# Side-chain replacements in a minibinder against a Crocinitomicaceae protein

The target was a putative ATP-dependent zinc protease domain-containing protein from Crocinitomicaceae.

Target sequence: MKKQRPVIGKDDIADFPKFGLKDVRVKIDSGAYTSTIHCSKIKETDKGLLVVFLDKKEKGFNREEIIFPTYQQKRVRSSSGEMQERYIIKGDILLFGKKYNTEFTLSRRNLMRYPVLLGRKLLNNKFLIDTSLSNQSAKLKNSEK

Starting binder sequence: GEEEDAEDAALLDTPVGRAKVDYFRENPNITVRAYDRAKAQLPPADQALFDRWYDVVIREVRREEAEEEQQ

Co-folded model of the target and the binder:
Amino acid sequence: MKKQRPVIGKDDIADFPKFGLKDVRVKIDSGAYTSTIHCSKIKETDKGLLVVFLDKKEKGFNREEIIFPTYQQKRVRSSSGEMQERYIIKGDILLFGKKYNTEFTLSRRNLMRYPVLLGRKLLNNKFLIDTSLSNQSAKLKNSEK
Amino acid sequence: GEEEDAEDAALLDTPVGRAKVDYFRENPNITVRAYDRAKAQLPPADQALFDRWYDVVIREVRREEAEEEQQ
């Protein structure tokens, strides 16, 4: 008998242990394939990619500079035709008491309402989506305390 | 290459070097603040080698990822 997939709502609150982030607001974005996380700083160094996740307006922001020794780098053409750098790193997200390893595209643009957008690469075959719901994972975490 | 492996072996030929490389293998994504604190707590001679010990792990991780991409 197959284990039933958790129901996830339109948004939630999640932790990212390898990024050192707790209680971060996330949007479920089934229209996107890859997940995206807002970064206030992204810099190539000889030791790897230096990243500051989120910014001061976003819950979970901690100002920490983290070096990722490995990362993927792709150059993509924007809608304006300009070539742009895209950085992709692997990380874990904690949802419903379980860690999921997935890829995150790093975005320099402020996402206003949500610092993280979760795409189908994470969501496929792992969750059922009910857009009328909110914070289902966060509610479970609180009830288990 | 063979030269990098020999240089890495020489860097590991101390108890402090081996301990730091093992730590970095377990903690490859470190904050700059934690890195600087760990370095500053060492005697000056070991501080001069600290970045090199971290570089051993960086090369290993990059080599492993390159091998996985070929599979």
């Amino acid at each position: 008998m197959k284990k039933q997939r958790p129901v996830i709502g339109k948004d939630d609150i999640a932790d990212f242990p390898k990024f050192g982030l707790k209680d971060v607001r996330v949007k479920i974005d089934s229209g996107a394939y890859t997940s995206t996380i807002h970064c206030s700083k992204i810099k190539e160094t000889d030791k790897g990619l230096l990243v500051v996740f989120l910014d001061k307006k976003e819950k979970g922001f901690n100002r920490e500079e983290i070096i990722f020794p490995t990362y993927q780098q792709k150059r993509v053409r924007s809608s304006s035709g300009e070539m742009q750098e895209r950085y992709i790193i692997k990380g874990d997200i904690l949802l419903f008491g379980k860690k999921y390893n997935t890829e995150f595209t790093l975005s320099r643009r402020n996402l206003m309402r949500y610092p993280v957008l979760l795409g189908r690469k994470l969501l496929n075959n792992k969750f059922l989506i009910d857009t009328s719901l909110s914070n289902q994972s966060a509610k479970l975490k609180n009830s288990e305390k | 290459g063979e030269e990098e492996d020999a240089e890495d072996a020489a860097l590991l030929d101390t108890p402090v070097g081996r301990a730091k490389v093992d730590y970095f293998r377990e903690n490859p994504n470190i904050t700059v603040r934690a890195y600087d604190r760990a370095k500053a707590q060492l005697p000056p001679a070991d501080q001069a080698l600290f970045d090199r010990w971290y570089d051993v792990v960086i090369r290993e991780v990059r080599r492993e990822e390159a091998e996985e991409e070929q599979q």

All structures and binding outcomes described here were computed, and none was checked by experiment.

1. The V32R+D51W+R62Q mutant was expected to be a far weaker binder than the starting design, which remained the parent sequence. Binder Val32, in helix 3, had made a backbone hydrogen bond with target Glu65 and rested against Glu65 and Ile67. In helix 4, Asp51 had grazed target Lys47, and Arg62 had hydrogen-bonded to the backbone of target Pro69. The mutant could not be placed reliably, and the three effects could not be separated.

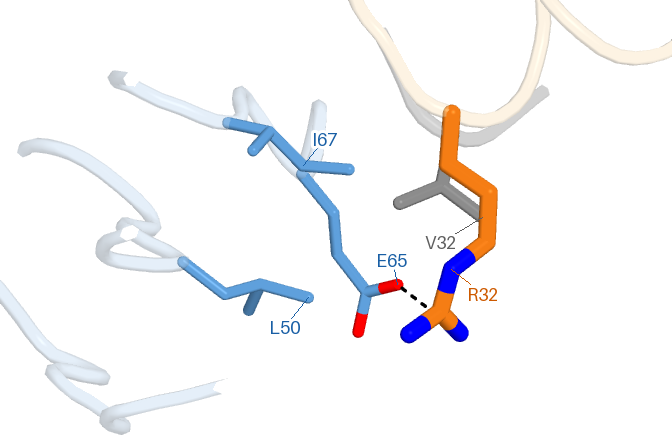
V32R with target Leu50, Glu65 and Ile67, showing the old side chain in gray, the new one in orange and target residues in blue. These views use one predicted model apiece and draw its polar contacts as dashes; only those that persist from model to model count as bonds in the text.

2. P43S was expected to give a stronger binder and was carried forward. Neither proline nor serine at this binder loop position touched the target consistently, and binder Glu65 lost its hydrogen bond to target Thr70. The contacts did not explain the gain.

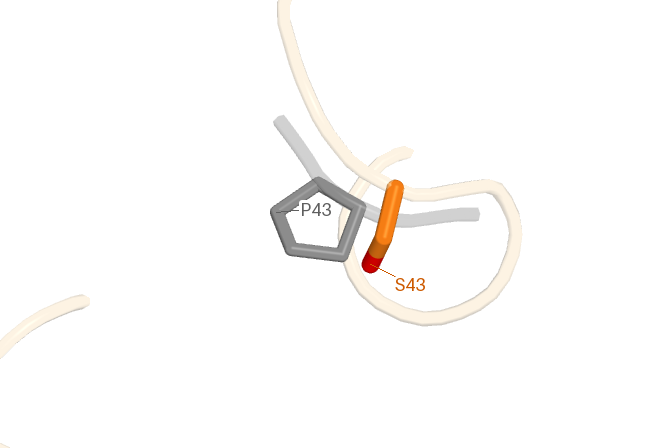
P43S, with no target residue close enough to be drawn.

3. Q41K left predicted binding about the same and was not kept. This position in binder helix 3 made no lasting target contact before or after, so the added charge had no evident partner.

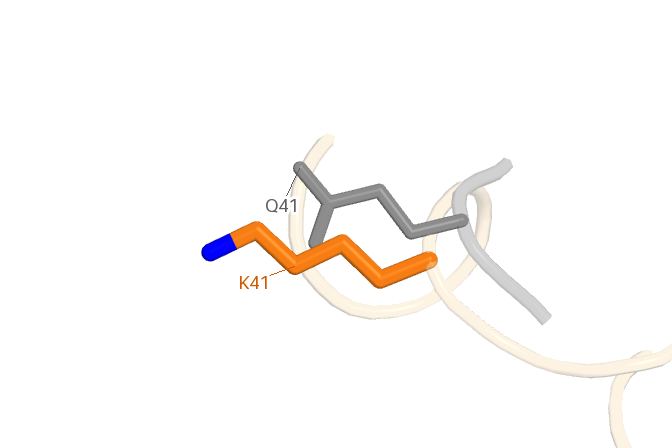
Q41K, with no target residue within drawing range.

4. With D22A, the mutant was expected to bind about as well as the parent sequence, which was retained. Neither side chain engaged the target from helix 2. Elsewhere, binder Glu65 traded a salt bridge with target Lys90 for a hydrogen bond to target Thr70.

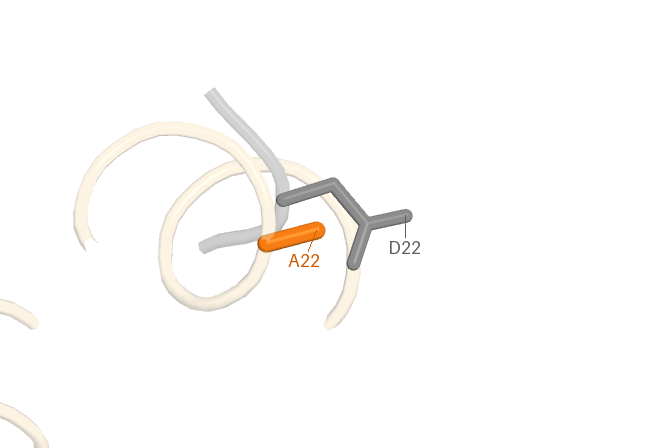
D22A, with no target residue near enough to show.

5. E65S made no appreciable difference to expected binding and was not adopted. Serine in binder helix 4 still lay against target Thr70 but gave up the salt bridge to target Lys90, suggesting that this charge pair contributed little.

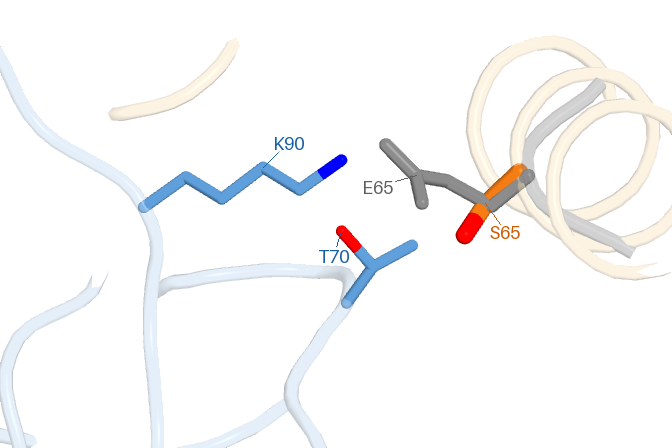
E65S with target Thr70 and Lys90.

6. A far weaker binder was expected from V32H, and it was discarded. Valine had combined a backbone hydrogen bond to target Glu65 with packing against Glu65 and Ile67, whereas histidine gave no dependable model of the complex. A larger, more polar side chain probably fitted poorly where the backbones met, which would also be consistent with the arginine in mutant 1.

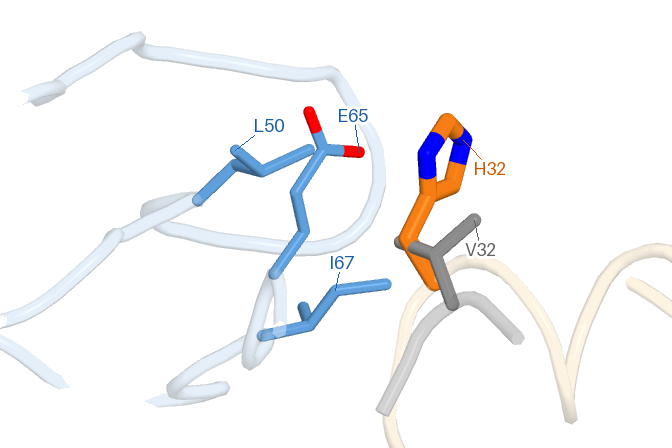
V32H with target Leu50, Glu65 and Ile67.

7. The N29R mutant was expected to be a weaker binder, so the parent sequence stood. Like asparagine, arginine in this binder loop leaned on target Phe68, but it also brought a positive charge close to target Lys18. Repulsion between them was a plausible cause.

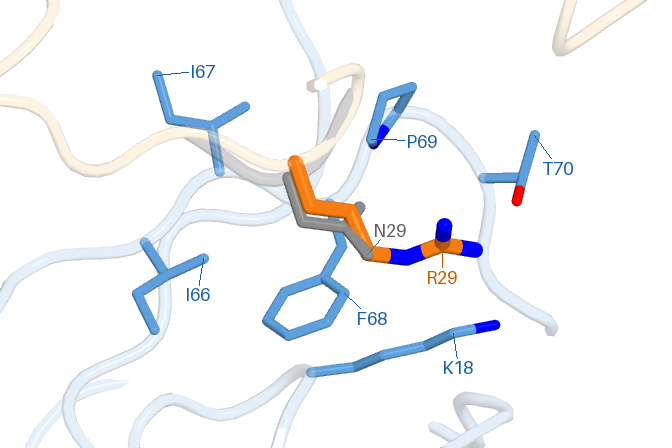
N29R with target Lys18 and Ile66 through Thr70.

8. I30M+T31K+D55Y was expected to be a stronger binder and became the parent sequence. In the binder loop, Met30 kept the backbone hydrogen bond with target Ile67 and added packing against Lys47 and Ile67, while position 31 shifted from target Glu64 to Ile66. In helix 4, the salt bridge from Asp55 to target Lys47 gave way to tyrosine packing against that lysine. More nonpolar contact may have helped, although no replacement was tested alone.

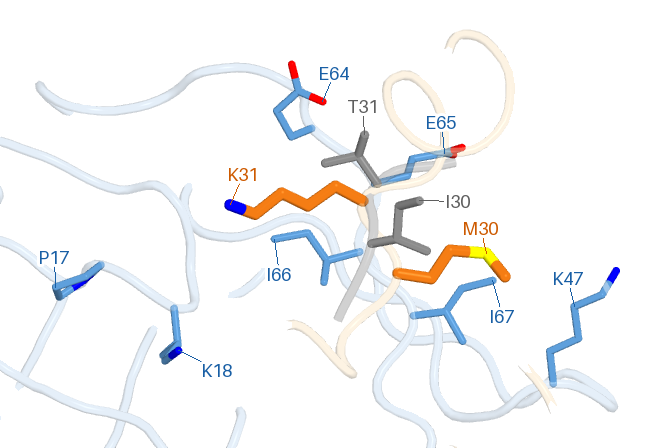
I30M+T31K with target residues including Lys47, Glu64, Ile66 and Ile67.

9. M30E+I58M+E69N was expected to yield a much weaker binder and was dropped. Binder Met30 had contacted target Lys47 and Ile67, binder Ile58 had rested on target Pro69, and binder Glu69 had lacked a steady partner. No trustworthy arrangement emerged for the mutant. A charge beside target Ile67 or an altered fit at Pro69 could have been responsible.

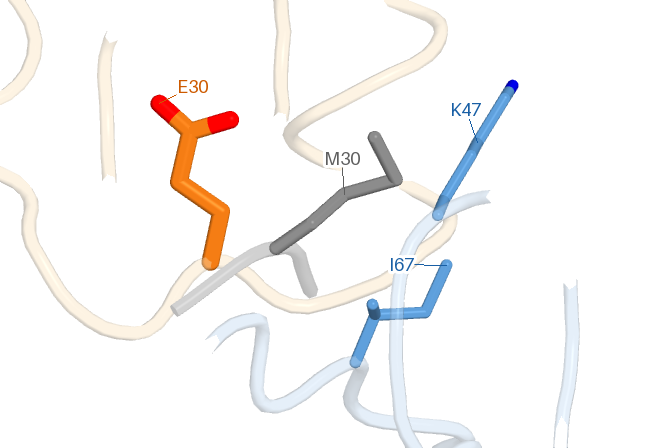
M30E with target Lys47 and Ile67.

10. A stronger binder was expected from N29V, which entered the parent sequence. Valine preserved the contact with target Phe68, and its compact nonpolar side chain probably suited the aromatic ring better than an amide did. Binder Tyr35 and Tyr55 gained packing against target Lys47 and Asp46, respectively, and binder Glu65 regained its hydrogen bond to target Thr70. Binder Met30 and Lys31 lost their packing against target Ile67 and Ile66.

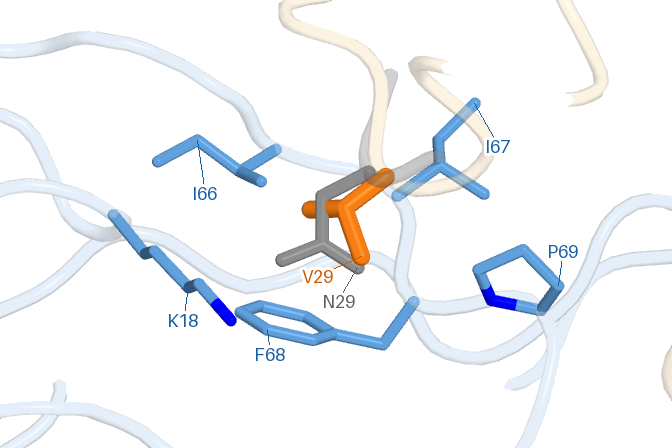
N29V with target Lys18 and Ile66 through Pro69.

11. The R62N mutant was expected to be a far weaker binder and was set aside. Binder Arg62 had hydrogen-bonded to the backbone of target Asp46, Lys47 and Pro69, whereas asparagine only brushed Pro69 and Thr70. It was probably too short to bridge the two target loops. Binder Tyr55 also lost its packing against target Asp46, and binder Glu65 its hydrogen bond to target Thr70.

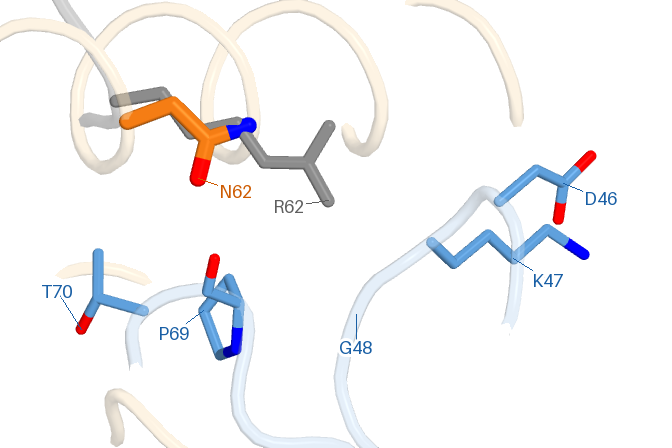
R62N with target Asp46, Lys47, Gly48, Pro69 and Thr70.

12. For P28Q+V29I+M30A, the expectation was a much weaker binder, and the parent sequence was kept. Binder Pro28 had skimmed target Ile67 and Pro69, Val29 had met target Phe68, and Met30 had paired its backbone with target Ile67. The mutant's position on the target was uncertain. Losing the rigid proline or changing the neighboring side-chain sizes may have unsettled the loop.

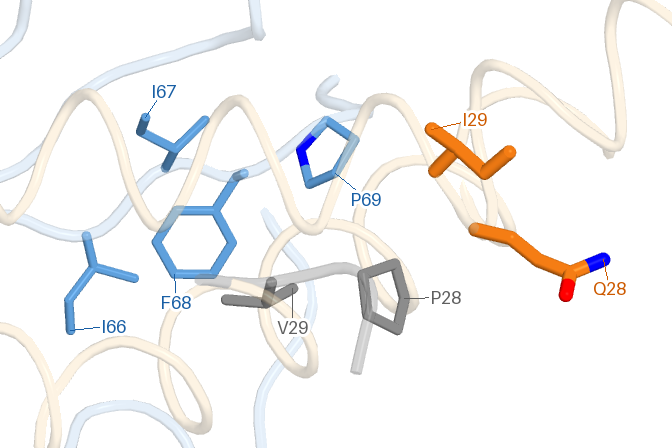
P28Q+V29I, overlaid on the pose of the parent sequence, with target Ile66 through Pro69.

13. M30I+Y55D+E65A was expected to be a weaker binder and was not retained. Binder Ile30 kept the backbone bond and added packing against target Ile67 and Pro69. Binder Asp55 formed a salt bridge with target Lys47 but lacked tyrosine's hydrogen bond to Asp46 and its packing against both residues. Binder Ala65 could not hydrogen-bond to target Thr70 as glutamate had, and binder Tyr35 lost its packing against target Lys47. These losses apparently outweighed the gains.

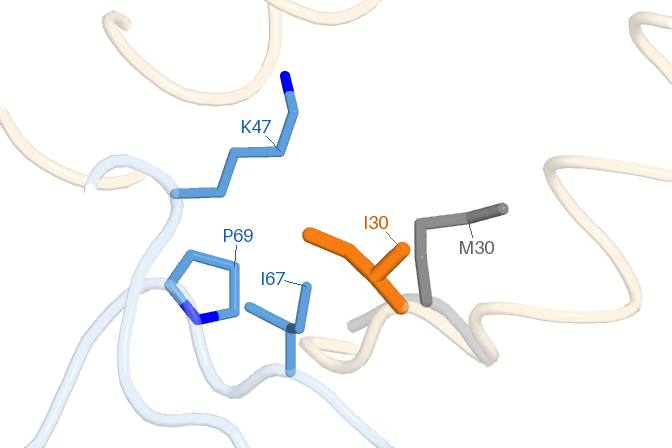
M30I with target Lys47, Ile67 and Pro69.

14. M30I+V61Q+E65Q was expected to be a stronger binder and became the parent sequence. Binder Ile30 added packing to its backbone bond with target Ile67. In helix 4, Gln61 touched target Thr70 more lightly than valine had, while Gln65 stayed against Thr70 and moved its hydrogen bond to the backbone of target Tyr71. Because mutant 13 also carried M30I, the difference between them lay among binder positions 55, 61 and 65.

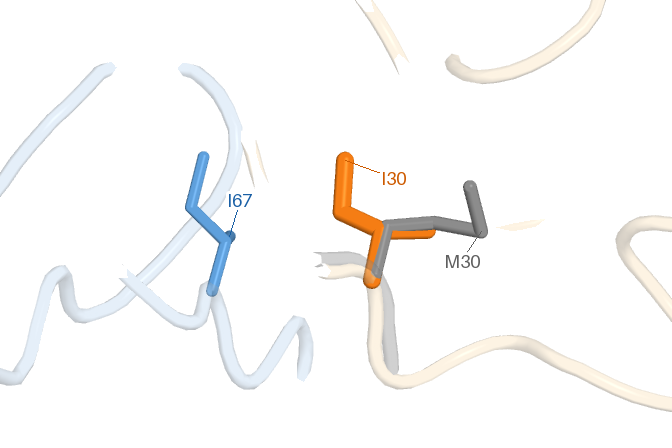
M30I with target Ile67.

15. Expected binding was essentially unchanged by I30V, and isoleucine stayed. Valine maintained both the backbone hydrogen bond and the packing with target Ile67, so isoleucine's extra carbon seemed dispensable. Binder Arg62 gained a hydrogen bond to the backbone of target Asp46, while binder Asp51 lost its salt bridge with target Lys47.

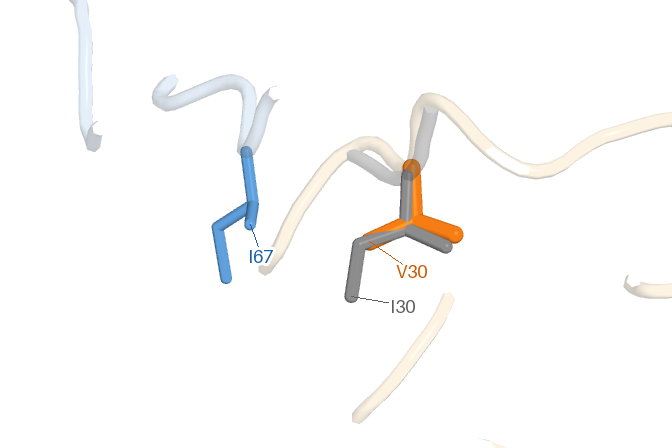
I30V with target Ile67.

16. V29N+K31T+Y55D was expected to produce a far weaker binder and was rejected. Binder Asn29 still met target Phe68, Thr31 settled against target Ile66, and Asp55 exchanged tyrosine's contacts with target Asp46 and Lys47 for a salt bridge to Lys47. Binder Arg33 and Arg62 gained polar contacts, but Ile30 and Tyr35 lost packing and Asp51 lost its salt bridge. Together with mutants 10 and 13, this pointed to a preference for Val29 and, less directly, Tyr55.

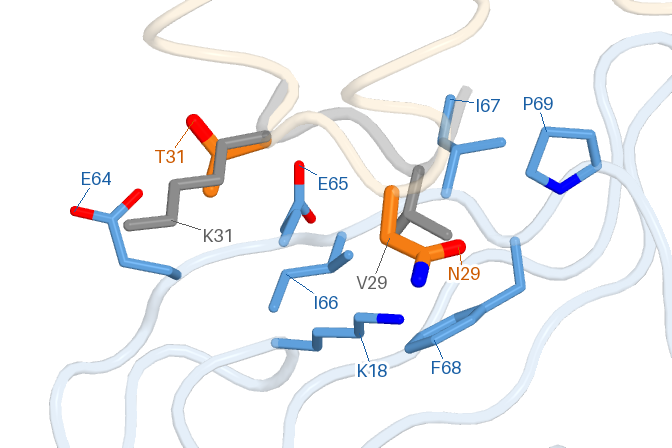
V29N+K31T with target Lys18 and Glu64 through Pro69.

17. With V29F, the design was expected to be a much weaker binder, and valine was retained. Phenylalanine reached beyond target Phe68 to Lys18, Phe19 and Ile66, and binder Tyr54 gained a hydrogen bond to the backbone of target Lys47. However, binder Ile30 and Gln65 lost their packing against target Ile67 and Thr70, respectively. The bulky ring may have won its local contacts by shifting the rest of the interface.

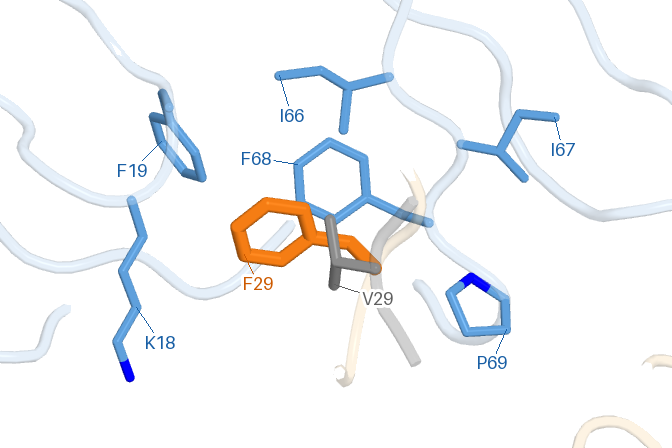
V29F with target Lys18, Phe19 and Ile66 through Pro69.

The best design overall was mutant 14, which differed from the start by N29V+T31K+P43S+D55Y+V61Q+E65Q. It was expected to be a far stronger binder than the starting design, and its interface was modelled with confidence.

Final binder sequence: GEEEDAEDAALLDTPVGRAKVDYFRENPVIKVRAYDRAKAQLSPADQALFDRWYYVVIREQRREQAEEEQQ

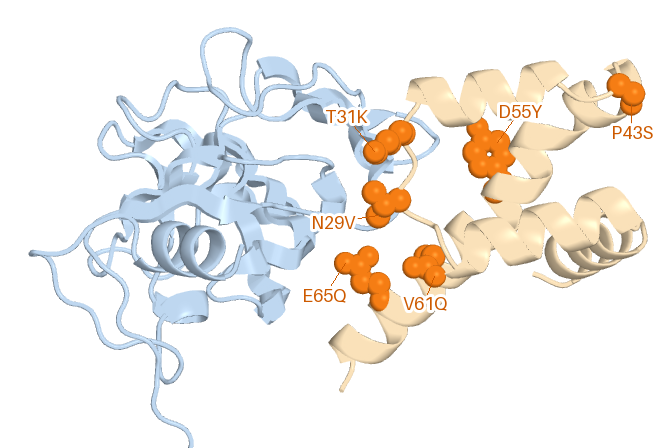
The final complex, with the target in pale blue, the binder in pale orange and side chains that differ from the start as orange spheres.

The predictions favored a binder whose positions 30 and 32 formed backbone hydrogen bonds with target Ile67 and Glu65, supported by compact nonpolar side chains: valine at 29 against target Phe68, isoleucine or valine at 30, and valine at 32. In binder helix 4, they favored the long hydrogen-bond donor Arg62 reaching the target backbone. Combined replacements gave less direct support for Tyr55 against target Asp46 and Lys47, Ile58 against target Lys47 and Pro69, and Gln65 beside target Thr70 and Tyr71. Binder Tyr35, Asp51 and Tyr54 completed the contacts around target Lys47, and binder Ser43 was preferred without a steady contact. The predictions argued against a positive charge or a large ring at binder position 29, histidine at 32 and shortening Arg62 to asparagine, and they showed no evident benefit from salt bridges at binder positions 55 or 65.